Designing a minibinder against the MqsR family toxin of Piscirickettsia

Our target is a type II toxin-antitoxin system MqsR family toxin from Piscirickettsia, or possibly one domain of it: MIKKGTSFTKPTYCLDSIKAEFDRVESLRMTGIASRSIAELDFTLQDVVDCIQELEDNNFYKTMAPYTKGFTANHDVYKINYLEVDLYIKFQKVKDFFIVSFKEE

Our starting design is a helical minibinder of 76 residues: QSEEEEFFKLFQELDEMMDEFVEKYKDSKEQMYENMEEFIKEAAKEMSKKFPSFSEEEVEEIIRELMQLHIWDVFD

Modelled complex:
């Protein structure tokens, strides 16, 4: 059952803008849980950048409205098999800056 | 220090605080929501002192936006 505010057809954020911001290791803003997950997979930070750069429109899965009252930012979710791992990748924009999180599917 | 660099440092601090908060309540989403407003207010008060270029209100807004990713990481 699809939750209220979920859309499978149109992302909230421009993928090209996301890729422009996350084009180098120094620009990554990744959650701590994601950082630990990436380390467990033996991915380098460059692998994370490269993975994001491989995303295309057909990797888009869904955009989600906030779960919680008082929160306003949508999350875009992408799916990709990268380096033999099925990943969910989530993007959110805060104060003009993108934030990324990763989760093994 | 650029605005981007200051935001990144603030993000790293908030991320750690939120990670601990959500982990504390991983077994009960209801208890997490019951305690969330207190967490947000206290974290914003602490972090606006540490990062004076961000007001308490601005930090609260940032926490509310970021918390969704942490909730997703733990519960979804």

The site includes the target's hydrophobic strand residues Val94, Phe97 and Ile99, a stretch from Arg29 to Arg36, and a loop carrying Tyr67 and Phe71. The binder meets it mainly with helices 1 and 3. Every structure and every effect on binding here is computed, not measured. Each step mutates the best binder so far, which we call the incumbent.

1. We begin with glutamate 23 to aspartate, which is expected to make no real difference. Neither side chain keeps a steady contact with the target from this spot on helix 1, so there seems little to gain or lose. The starting design stays.

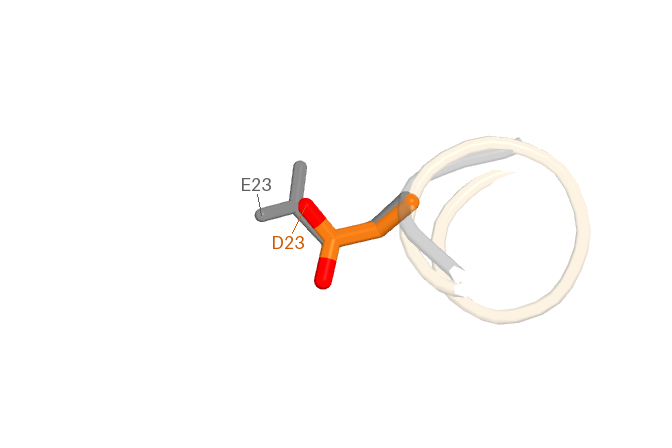
Glutamate 23 to aspartate, with the old side chain gray and the new one orange; target residues, blue in close-ups, are too distant to appear. Throughout, dashed lines are the polar contacts of just the one model drawn; the text follows the consensus of the predictions, so the two can differ.

2. Isoleucine 62 to glycine underperforms badly in silico. On helix 3, Ile62 rests against the target's Val94 and Lys95, and without it the binder cannot be placed reliably. Glycine removes that packing and may also loosen the helix.

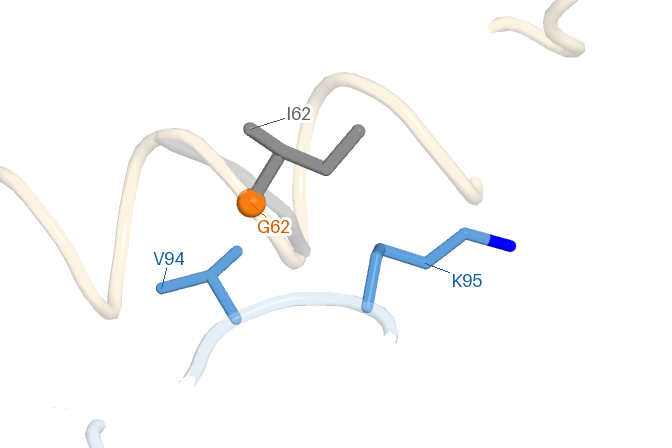
Isoleucine 62 to glycine, laid onto the earlier pose, with target Val94 and Lys95.

3. Glutamate 4 to methionine, with tryptophan 72 to tyrosine, is expected to hurt. Met4 still touches target Phe97 but gives up the salt bridge to target Arg29. On helix 3, the smaller ring leaves the target's Tyr88, Lys90, Ser101 and Lys103 for its Met64 and His75. Either mutation could be responsible.

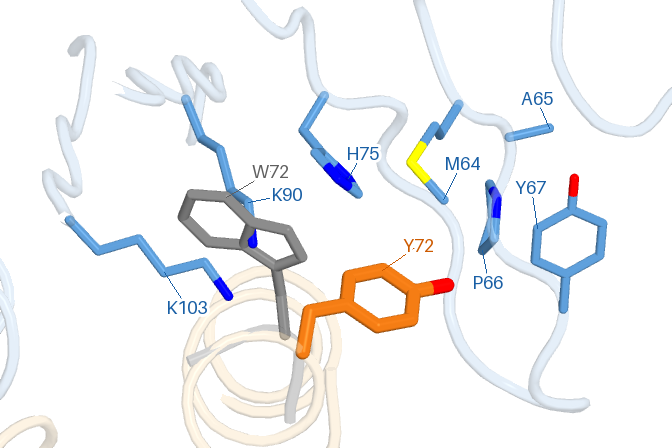
Tryptophan 72 to tyrosine, with target residues including Met64, His75, Lys90 and Lys103.

4. Next come glutamate 65 to histidine and leucine 66 to tyrosine, and the pair is expected to hurt severely. The original residues cover the target's Ala73, Val94 and Ile99, whereas the variant has no dependable placement. The rings may be too bulky here, though we cannot separate their effects.

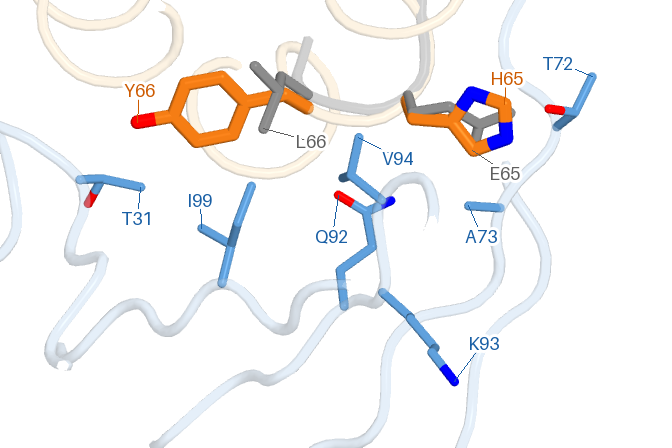
Glutamate 65 to histidine and leucine 66 to tyrosine, near target Ala73, Gln92, Val94 and Ile99.

5. Aspartate 15 to histidine, with tryptophan 72 to aspartate, underperforms by a wide margin in silico. Asp15, on helix 1, lies against target Thr31 and hydrogen-bonds to the backbone of target Gly32. This variant replaces both that residue and the large ring at 72, and its position is too uncertain for us to read new contacts.

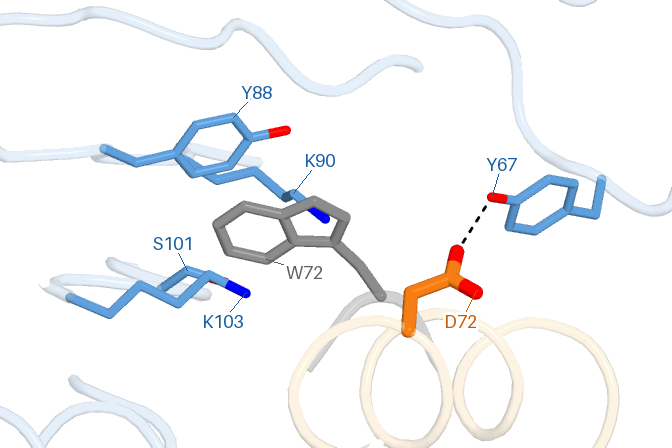
Tryptophan 72 to aspartate, with target Tyr67, Tyr88, Lys90, Ser101 and Lys103.

6. Phenylalanine 8 to asparagine, again with tryptophan 72 to aspartate, outperforms the incumbent in silico, and we carry both forward. Asn8 hydrogen-bonds to target Arg29, where the ring only leaned on it. Asp72 trades the tryptophan's packing for a hydrogen bond to target Tyr67, while the binder's Lys29, Arg64 and Gln68 gain hydrogen bonds to the same loop. That polar network may explain the gain, but neither mutation gets sole credit. Since Asp72 is acceptable here, His15 becomes the likelier culprit in step 5.

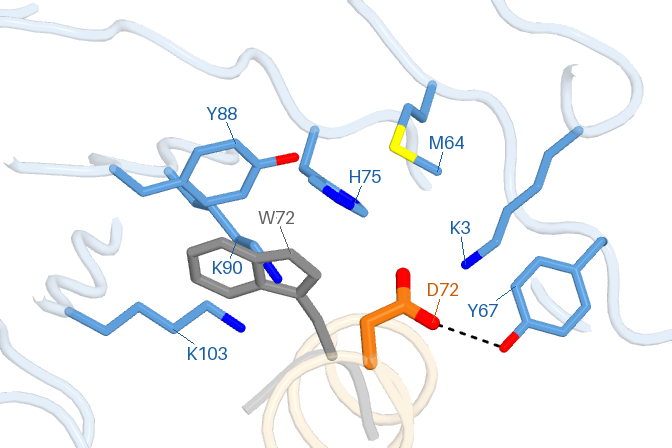
Tryptophan 72 to aspartate, with target residues including Tyr67, His75, Tyr88 and Lys90.

7. Phenylalanine 7 to isoleucine is expected to hurt greatly. From helix 1, the ring spans the target's Arg29, Val94, Lys95 and Phe97; isoleucine reaches only Phe97. Being hydrophobic is apparently not enough without the ring's breadth.

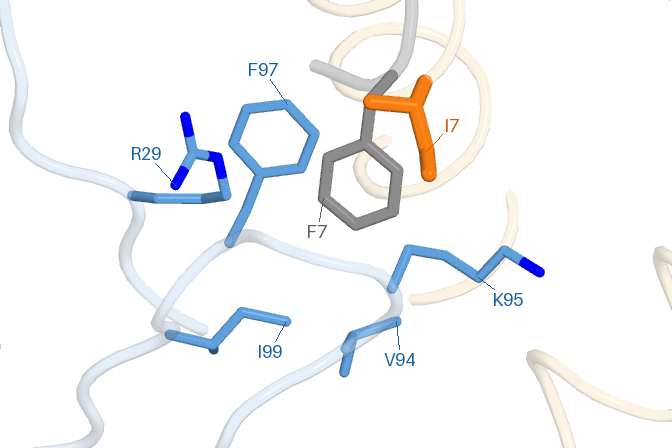
Phenylalanine 7 to isoleucine, with target Arg29, Val94, Lys95, Phe97 and Ile99.

8. Histidine 70 to threonine underperforms in silico. Histidine only grazes target Thr31, and threonine only grazes target Ile33, so the direct contacts explain little. The cost may be indirect, since the binder's Arg64 and Gln68 lose hydrogen bonds to the target's Tyr67 loop.

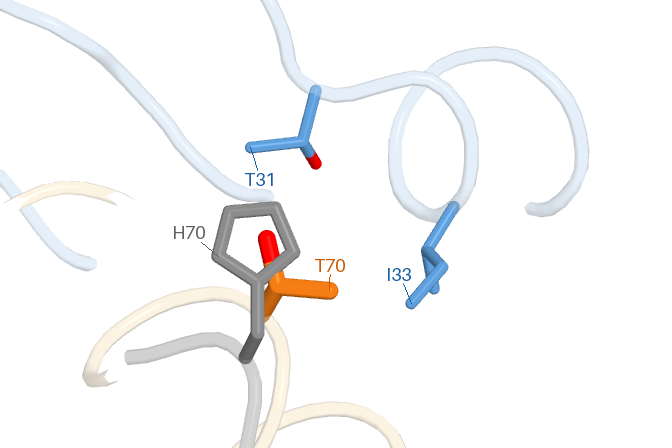
Histidine 70 to threonine, with target Thr31 and Ile33.

9. Changing arginine 64 to tyrosine is expected to hurt. Tyrosine keeps contact with target Phe71 and adds target Gly70, but the main-chain hydrogen bond to target Thr72 disappears. Perhaps the ring shifts the loop enough to separate the backbones.

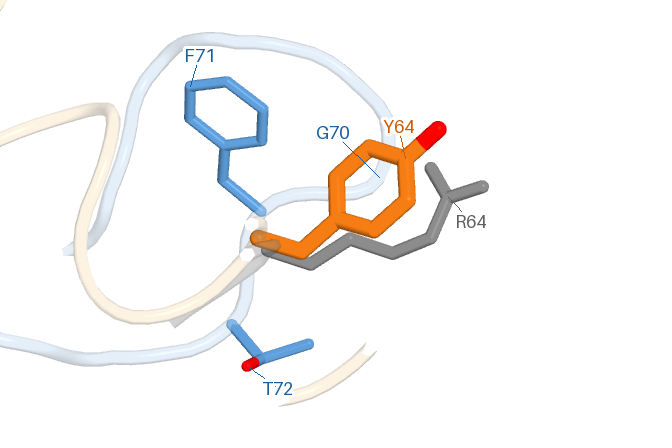
Arginine 64 to tyrosine, with target Gly70, Phe71 and Thr72.

10. Phenylalanine 7 to methionine, with aspartate 76 to glutamate, underperforms in silico. Methionine retains the target's Val94 and Phe97 but misses its Arg29 and Lys95. At the binder's tail, Glu76 replaces faint contacts with a salt bridge to target Lys90. Given step 7, the missing ring is the likelier cause.

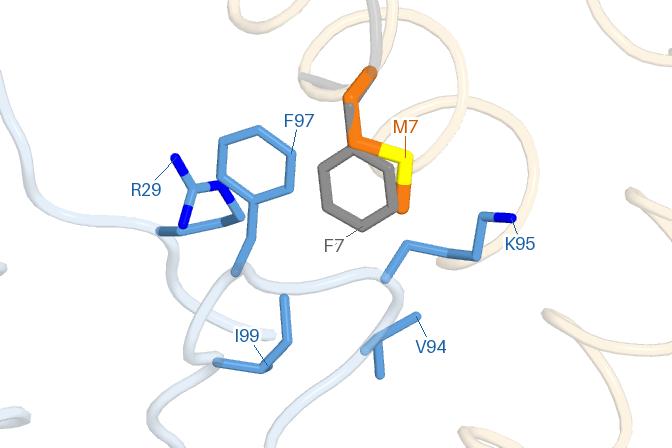
Phenylalanine 7 to methionine, with target Arg29, Val94, Lys95, Phe97 and Ile99.

11. Aspartate 19 to valine is expected to help, and it joins the incumbent. This helix 1 position gives up a salt bridge to target Arg36 and settles against target Ile33. One turn along, the binder's Glu23 takes over the bridge. The design thus seems to gain a hydrophobic contact while still pairing the arginine's charge.

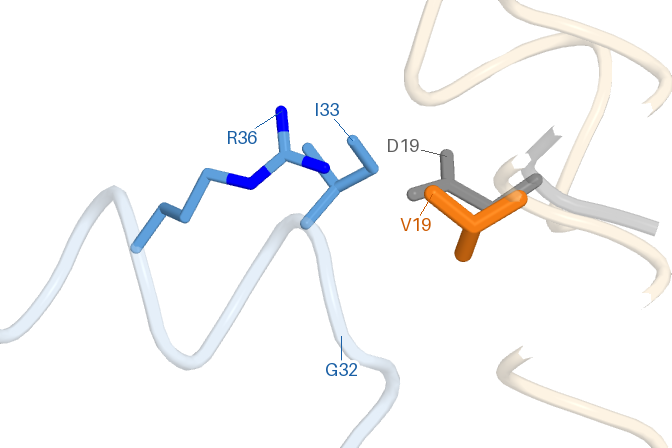
Aspartate 19 to valine, with target Gly32, Ile33 and Arg36.

12. Leucine 69 to isoleucine, with histidine 70 to tyrosine, comes out about level in silico, so the incumbent stays. Ile69 keeps the target's Lys90 and Ser101 but loses its Thr31 and Gln92, while Tyr70 makes fuller contact with that threonine. These changes could offset each other, or both could be minor.

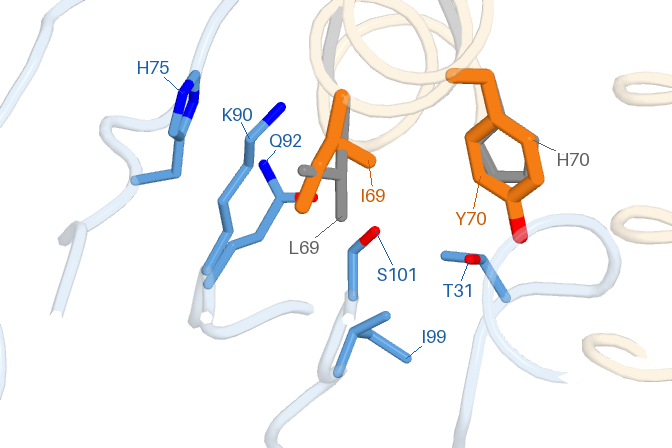
Leucine 69 to isoleucine and histidine 70 to tyrosine, near target Thr31, Lys90, Gln92 and Ser101.

13. Leucine 69 to isoleucine alone is expected to change little, and is not kept. Its contacts narrow just as before, so it apparently needs no rescue from Tyr70. The binder's Lys29 also loses its hydrogen bond to target Tyr67, at no evident cost.

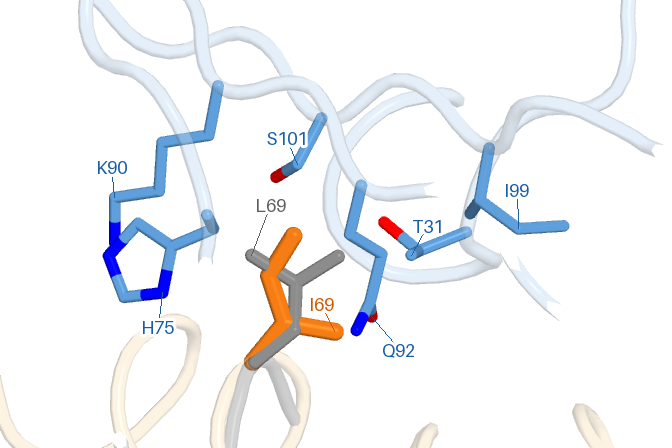
Leucine 69 to isoleucine, near target Thr31, Lys90, Gln92 and Ser101.

14. Glutamate 23 to aspartate, with isoleucine 71 to leucine, underperforms heavily in silico. Asp23 keeps the bridge to target Arg36 but no longer reaches target Ile33. Leu71 leaves target Phe71 and only brushes target Tyr67, and hydrogen bonds to that loop fall away. Step 1 cannot clear Asp23 of blame, because position 23 has since entered the interface.

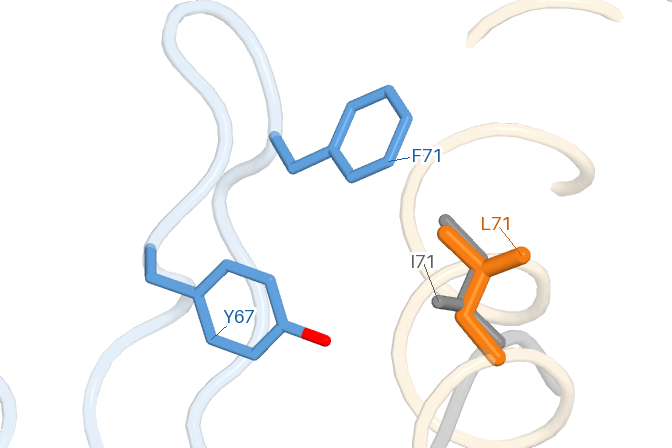
Isoleucine 71 to leucine, with target Tyr67 and Phe71.

15. Glutamate 23 to aspartate, now with glutamine 68 to proline, is expected to hurt a great deal. Asp23 again loses target Ile33. Proline still touches the target's Pro66 and Phe71 but lacks glutamine's hydrogen bonds to its Tyr67 and Thr68, and it may distort helix 3. Both mutations could contribute.

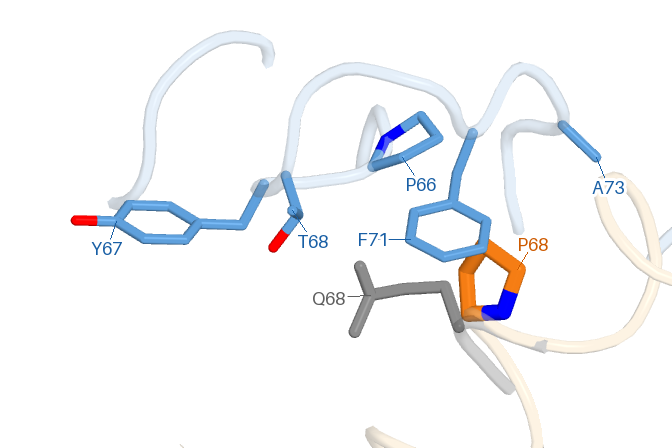
Glutamine 68 to proline, with target Pro66, Tyr67, Thr68, Phe71 and Ala73.

16. Asparagine 8 to glutamate, with aspartate 15 to tyrosine, underperforms sharply in silico. The original residues hydrogen-bond to the target's Arg29 and Gly32, and no trustworthy arrangement emerges without them. As in step 5, a ring may fit poorly where a small acid meets the target's backbone, although position 15 is not changed alone in either case.

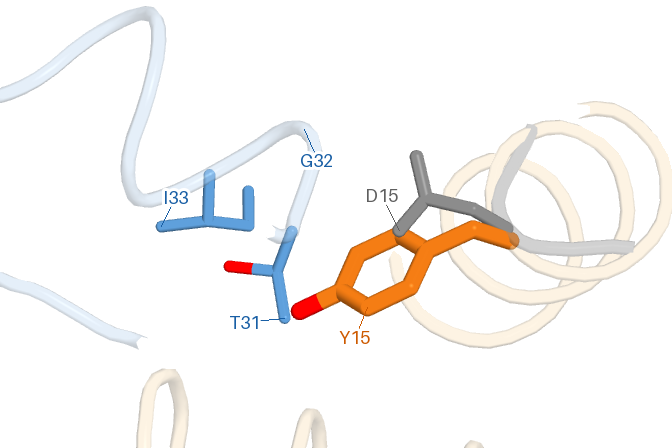
Aspartate 15 to tyrosine, laid onto the earlier pose, with target Thr31, Gly32 and Ile33.

17. Glutamate 65 to aspartate roughly ties with the incumbent in silico and is not adopted. The shorter acid preserves the contacts with target Ala73, Gln92 and Val94 and adds a hydrogen bond to target Thr72. Meanwhile, binder Arg64 loses its bond to that threonine and binder Ile71 leaves target Phe71, which may cancel any gain.

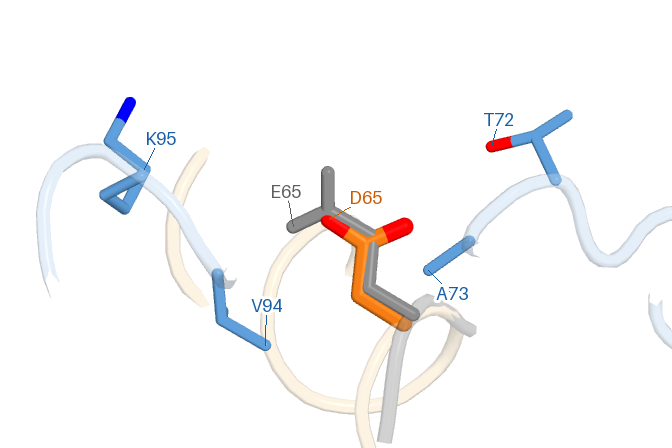
Glutamate 65 to aspartate, with target Thr72, Ala73, Val94 and Lys95.

The best design overall comes from step 11 and carries phenylalanine 8 to asparagine, aspartate 19 to valine and tryptophan 72 to aspartate. It far outperforms the start in silico, and its interface is predicted with confidence. Here is its sequence: QSEEEEFNKLFQELDEMMVEFVEKYKDSKEQMYENMEEFIKEAAKEMSKKFPSFSEEEVEEIIRELMQLHIDDVFD

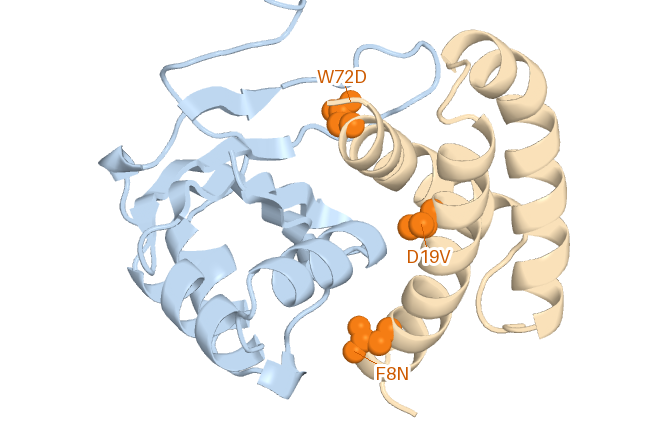
The whole final complex, with the target pale blue, the binder pale orange and the side chains that differ from the start as orange spheres.

So what does this target want from a binder? Over the patch around target Val94, the predictions favor a broad aromatic ring at binder position 7 and a substantial hydrophobic side chain at 62, with Leu66 alongside. Further along helix 1, they favor valine at 19 against target Ile33, with binder Glu23 answering target Arg36, and probably a small acid at 15.

They also favor the polar pair Asn8 and Asp72, which hydrogen-bond to the target's Arg29 and Tyr67. The binder's Arg64, Gln68 and Ile71 appear worth keeping against the Tyr67 loop, although only Arg64 is tested alone. There is some freedom for aspartate at 65, for isoleucine at 69 and, together with that isoleucine, for tyrosine at 70.

The predictions argue most directly against losing the ring at 7, glycine at 62, tyrosine at 64 and threonine at 70. Less certainly, because the evidence comes from paired mutations, they discourage rings at 15, 65 and 66, proline at 68, leucine at 71, and shortening Glu23 once it touches the target.